An arginine on a strand of the target, an integron gene cassette protein from Lysobacter, marks this site: in the starting nanobody, two tyrosines lie against it. Elsewhere, a target helix offers an isoleucine and two methionines. All structures and binding outcomes here are computed, and none comes from an experiment.

Target: MNLRTAALTLLFVTGAAGAEAPAKVAADSYGLSKEQAVEVCKPRGEHEYLARLVCPDSEHATFERSGNFGERTPLPDDLSDDATNRLIEDMMGYKALQPGEADYHIVDGYEVACGETKIRVYLDMYHCDAPRPTRAPAGFSIIN

Starting nanobody: EVQLVESGGGLVQAGGSLRLSCVASGIDIGIYAMAWYRQPPGNERDWVATILISGIRYADSVKGRFTVSRDNAKNTLYLQMNSLEPEDTATYYCWDFYHQIWGQGTLVTVSS

Modelled complex:
Amino acid sequence: MNLRTAALTLLFVTGAAGAEAPAKVAADSYGLSKEQAVEVCKPRGEHEYLARLVCPDSEHATFERSGNFGERTPLPDDLSDDATNRLIEDMMGYKALQPGEADYHIVDGYEVACGETKIRVYLDMYHCDAPRPTRAPAGFSIIN
Amino acid sequence: EVQLVESGGGLVQAGGSLRLSCVASGIDIGIYAMAWYRQPPGNERDWVATILISGIRYADSVKGRFTVSRDNAKNTLYLQMNSLEPEDTATYYCWDFYHQIWGQGTLVTVSS
């Protein structure tokens, strides 16, 4: 989320009832929604990121894979079988996205626990051309 | 440690039905993306279907005839094949995207 998006949130909180509210700035759900999945490289990158998360009580977070949550971006209805098969083969081989490539890849979910509290963290493991992420989802801190 | 074992293949007449099973061990099949592929004799492996938590996608050649399902209590993925055609003759494999493993395959032969 860029700084301009964060700055606009405060201006719209007091909109009048009964009128259409001003367009709301998207809530910051980094790592807590499929659309804002944490971008990492391969399964090792998922585990490396999750292992750096720290609970509010300064305890280590624990984590367990909870599943796949579908495509990052909806697959076009008119995608050919050949194009679909190439996408699947790319995912099977952990082939990372190239810059500018549309992200139709599977998003993984992990249940991340702080004691009895569990939060699902979403990860997209097909991003290998950027530095490892240093930002934690809300509710956690992170060791960098 | 992760293993996938396909079964349920055999000889069936065109127009018939068959249900394949993929039994998993070492993983909870309900939380991983899985796929069915098939390899016709002498040909490349073709995608058949993919199952995600969010839904299932089918290759055009099998839409309306094949159905993927799973039984999490039995840790088993199914492929129900109806209205079989000779072109469906192949060894069928299940695949686990995360661990990158195949099963050993089960042969389906559809006679005319």

Numbering runs sequentially along each chain, without an antibody scheme. Each step changes the parent, meaning the best binder so far.

Problem 1. Binder Tyr32 lies against target Arg65, Ala33 grazes target Asn68 and Ile106, and Phe97 in CDR3 meets target Ile88, Met91 and Met92. What do Tyr32Asp, Ala33Ser and Phe97Leu do?

Solution. The predicted effect is positive, and all three are kept. Asp32 forms a salt bridge with target Arg65, Ser33 stays marginal, and Leu97 touches target Ile106. Charge pairing may help, but no change is isolated here.

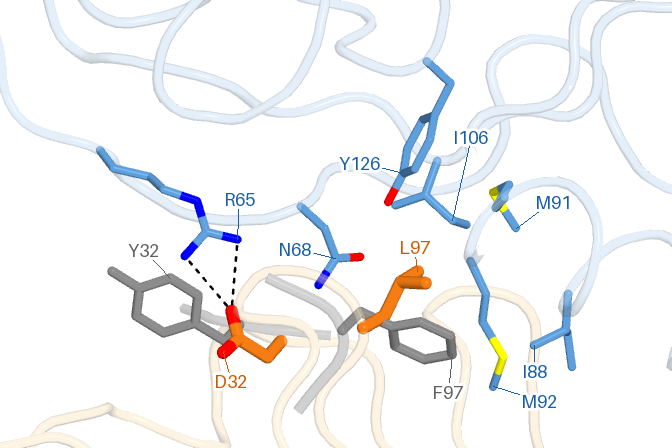
Phe97Leu and Tyr32Asp, old side chains gray and new orange, with target residues including Arg65 and Ile106 in blue. The close-ups each come from a single predicted structure, whose polar contacts are dashed; only those that persist from model to model count as bonds in the text.

Problem 2. Binder Ile31 touches target Ser66 and Gly67, Arg57 meets target Leu75, and Gln100 hydrogen-bonds to target Tyr94 and the Met91 backbone. How do Ile31Asn, Arg57Phe and Gln100Phe fare?

Solution. Predicted affinity is much lower, so the parent stays. Phe57 adds target Thr84 and Ile88, but Asn31 loses its packing and Phe100 its hydrogen bonds. The losses may outweigh the gain.

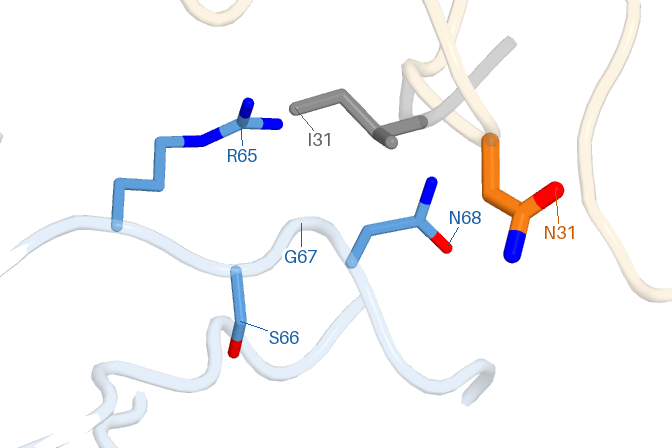
Ile31Asn with target Arg65, Ser66, Gly67 and Asn68.

Problem 3. Binder Tyr98 in CDR3 sits among target Pro43, Arg65, Asp108 and Met125, hydrogen-bonding to Glu46 and Tyr110. What follows from Tyr98Phe?

Solution. This is a far poorer predicted binder, which cannot be placed reliably on the target, and it is dropped. Only a hydroxyl is removed, suggesting that its hydrogen bonds anchor the loop.

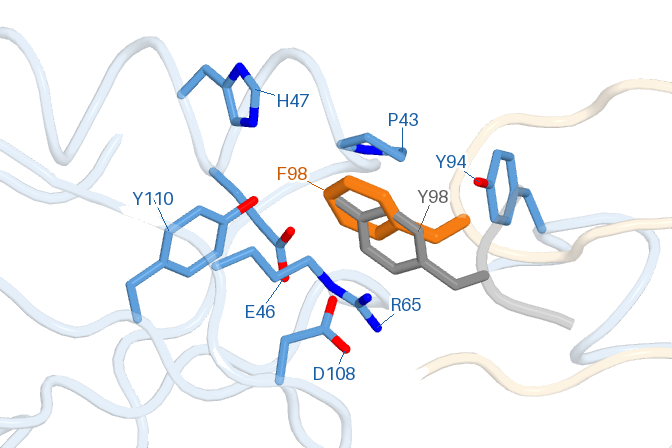
Tyr98Phe with target Pro43, Glu46, His47 and Tyr110.

Problem 4. Binder Ser54 in CDR2 hydrogen-bonds to target Glu71. What does Ser54Leu do?

Solution. It is predicted to be beneficial and joins the parent. Leu54 finds no consistent partner, while binder Leu97 gains target Tyr126. The contacts do not clearly explain the improvement.

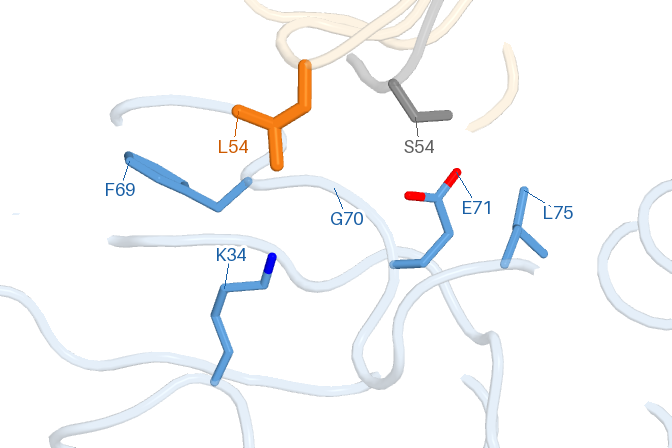
Ser54Leu with target Phe69, Glu71 and Leu75.

Problem 5. Binder Asp32 pairs with target Arg65, Leu52 grazes target Asn68 and Ile106, and Tyr98 bonds to target Glu46 and Tyr110. What about Asp32Tyr, Leu52Asp and Tyr98Phe?

Solution. The variant is expected to be a much weaker binder and is discarded. No dependable arrangement emerges. Tyr98Phe alone does similar damage, so the other changes cannot be judged.

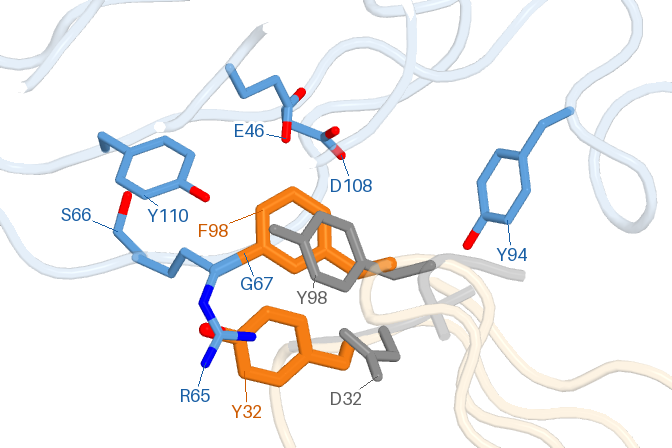
Tyr98Phe and Asp32Tyr with target Glu46, Arg65 and Tyr110.

Problem 6. Binder Ile31 rests on target Ser66 and Gly67, Ala59 brushes target Asp81, and Gln100 contacts target Met91, Met92 and Tyr94. How do Ile31Gln, Ala59Lys and Gln100Asn fare?

Solution. The predicted effect is strongly negative, and the parent stands. Gln31 retains backbone bonding to target Asn68 but loses its packing, Lys59 gains nothing, and the shorter Asn100 keeps only target Tyr94. Either loss could contribute.

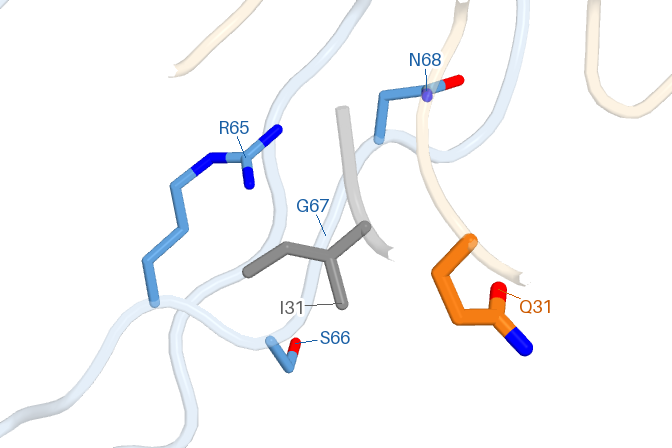
Ile31Gln with target Ser66, Gly67 and Asn68.

Problem 7. Binder Leu97 touches target Met91, Ile106 and Tyr126. What does the reversion Leu97Phe do?

Solution. It is predicted to be neutral, so leucine stays. The binder shifts, and Phe97 adds target Met92, Tyr94 and Met125 while binder Ile31 loses its backbone bond to target Asn68. These may cancel. The tie also hints that the first step's gain comes from CDR1.

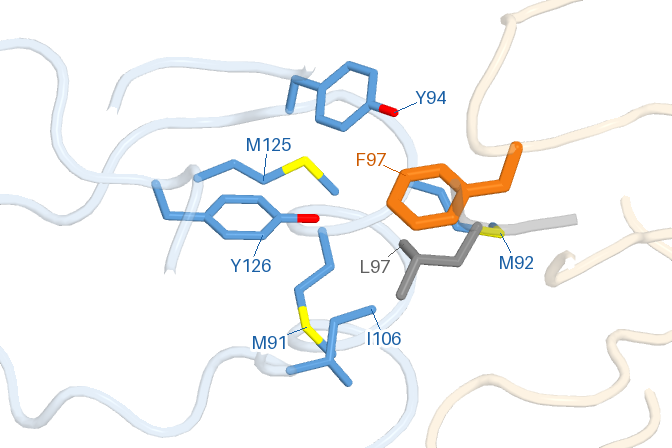
Leu97Phe with target Met91, Met92, Tyr94 and Ile106.

Problem 8. With binder Leu97 still against target Met91, Ile106 and Tyr126, what follows from Leu97Ile?

Solution. Predicted affinity is far lower, and the change is dropped. Ile97 keeps only target Ile106. Isoleucine matches leucine in size but branches nearer the backbone, so shape probably matters in this hydrophobic patch.

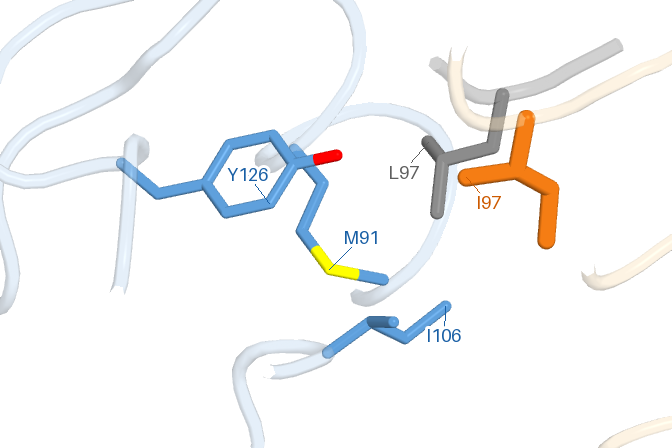
Leu97Ile with target Met91, Ile106 and Tyr126.

Problem 9. Binder Arg57 in CDR2 now only skims target Leu75, Pro76, Leu79 and Thr84. How does Arg57Leu fare?

Solution. It is predicted to be strongly deleterious, so arginine remains. Leu57 makes faint contact with target Leu75 and Thr84, and binder Gln100 loses its bond to target Met91. These small differences leave the large drop unexplained.

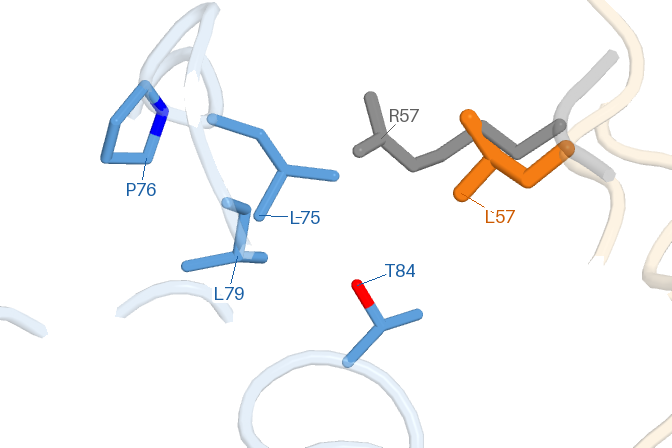
Arg57Leu with target Leu75, Pro76, Leu79 and Thr84.

Problem 10. Binder Ala59 in CDR2 hardly reaches target Asp81. What does Ala59Arg do?

Solution. The result is a better predicted binder and becomes the parent. Arg59 lies against target Asp81 in a salt bridge, perhaps offsetting the nearby negative charge of binder Asp60. Lysine, tried with other changes, makes no such bridge, so arginine's reach may matter.

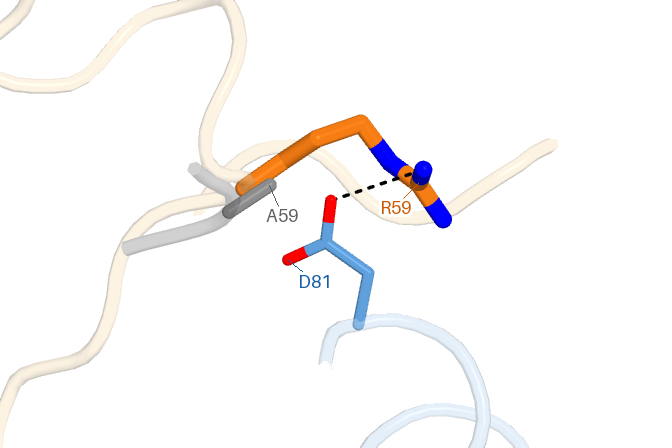
Ala59Arg with target Asp81.

Problem 11. Binder Ser33 and the Leu52 backbone hydrogen-bond to target Asn68, and Leu97 meets target Met91, Ile106 and Tyr126. What about Ser33Lys, Leu52Phe and Leu97Asn?

Solution. Predicted affinity is much lower, and none is kept. The binder has no reliable placement. Crowding around target Asn68, or a polar amide in the hydrophobic patch, could be responsible.

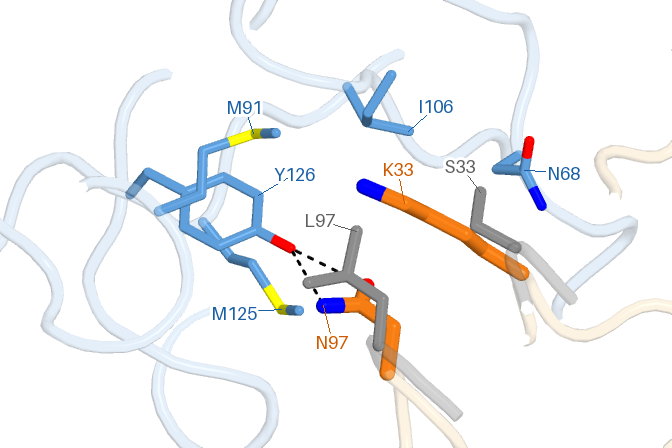
Leu97Asn and Ser33Lys with target Asn68, Met91 and Ile106.

Problem 12. Binder Ile53 in CDR2 leans on target Ile88. What follows from Ile53Phe?

Solution. The predicted effect is neutral, and the parent is unchanged. Phe53 adds target Met91 and Ile106, so extra hydrophobic contact need not raise predicted affinity.

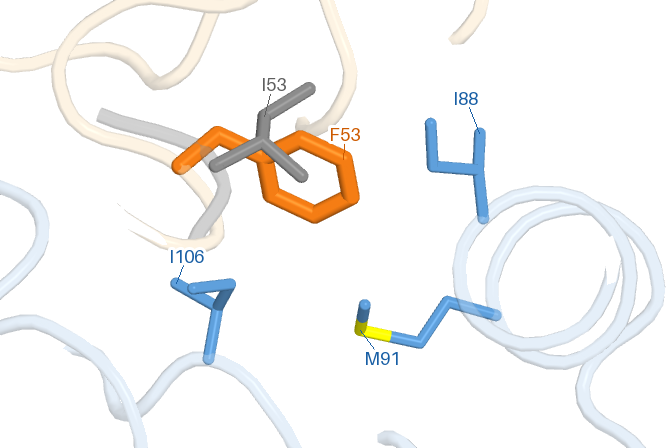
Ile53Phe with target Ile88, Met91 and Ile106.

Problem 13. Binder Leu52 contacts target Asn68, Ile53 meets target Ile88, and Leu54 now touches target Glu71, Leu75, Thr84 and Leu87. How do Leu52Asn, Ile53Tyr and Leu54Ser fare?

Solution. This is expected to be a stronger binder, and all three carry forward. Asn52 and Ser54 hydrogen-bond to target Glu71, while Tyr53 lies on target Asn68 and Phe69, its backbone bonding to Asn68. Serine's return suggests that the preferred residue here depends on its neighbours, though no change is isolated.

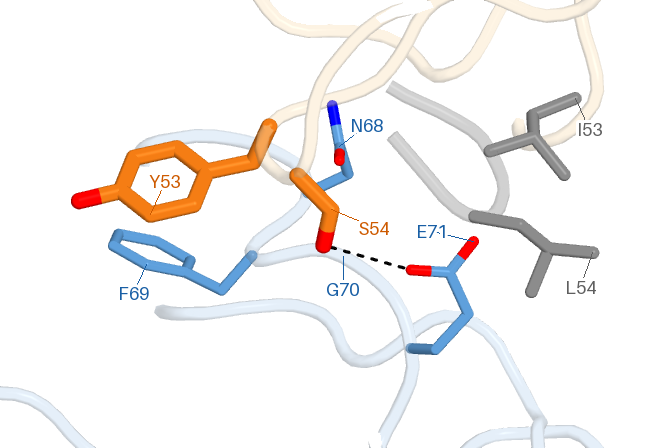
Leu54Ser and Ile53Tyr, the old binder laid onto the new pose, with target Asn68, Phe69 and Glu71.

Problem 14. Binder Asp32 pairs with target Arg65, Ser33 touches target Ile106, and Leu97 meets target Met91, Ile106 and Tyr126. What do Asp32Glu, Ser33Gly and Leu97Val do?

Solution. They give a poorer predicted binder and are set aside. Glu32 preserves the salt bridge, but Gly33 leaves target Ile106, and Val97 reaches only target Met91 and Met92. Lost packing is a plausible cause, with valine branching early as isoleucine does.

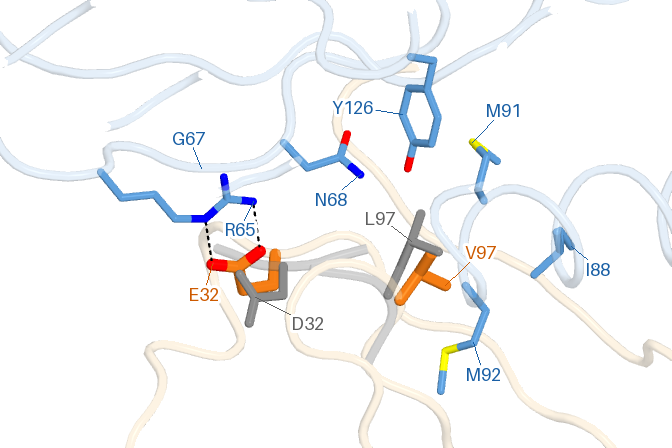
Leu97Val and Asp32Glu with target Arg65, Met91 and Met92.

Problem 15. Binder Asp32 in CDR1 holds its salt bridge to target Arg65. What follows from Asp32Phe?

Solution. It is predicted to be highly deleterious and is rejected. No trustworthy complex emerges. Losing the charge pair is the likely reason, although the starting design does dock with tyrosine here.

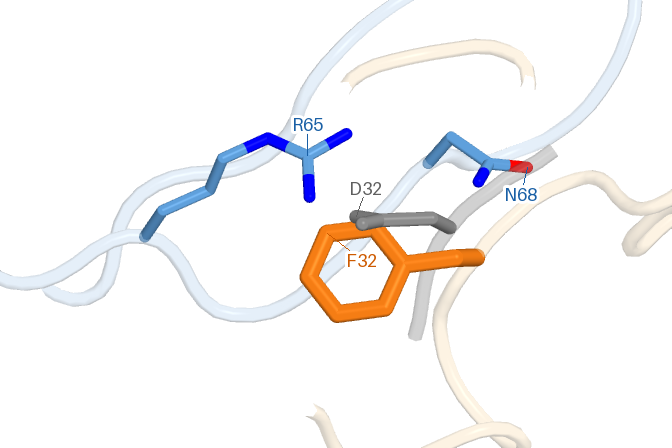
Asp32Phe with target Arg65 and Asn68.

The best design comes from step 13 and is a far better predicted binder than the start, with a confidently modelled interface. It carries Tyr32Asp, Ala33Ser, Leu52Asn, Ile53Tyr, Ala59Arg and Phe97Leu.

Final nanobody: EVQLVESGGGLVQAGGSLRLSCVASGIDIGIDSMAWYRQPPGNERDWVATINYSGIRYRDSVKGRFTVSRDNAKNTLYLQMNSLEPEDTATYYCWDLYHQIWGQGTLVTVSS

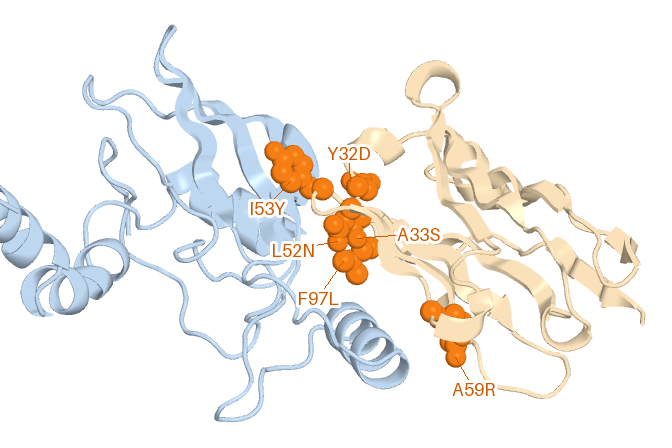
The final complex, target pale blue and binder pale orange, with side chains that differ from the start as orange spheres.

The predictions favor two polar anchors on the binder: Tyr98, bonding to target Glu46 and Tyr110, and an acid at position 32, facing target Arg65. Position 97 suits leucine or phenylalanine against target Met91 and Ile106. In CDR2, they favor Asn52, Tyr53 and Ser54 as a set beside target Asn68, Phe69 and Glu71, with Arg57 retained and Arg59 against target Asp81, although that salt bridge is absent from the final model. Binder framework residues Tyr37, Trp47 and Trp102, never varied, cover the target helix bearing Ile88 and Met92.

The predictions argue against removing the hydroxyl at binder position 98, and against phenylalanine at 32, isoleucine at 97 or leucine at 57. Less certainly, since these changes come only in groups, they favor keeping binder Ile31, Ser33 and Gln100.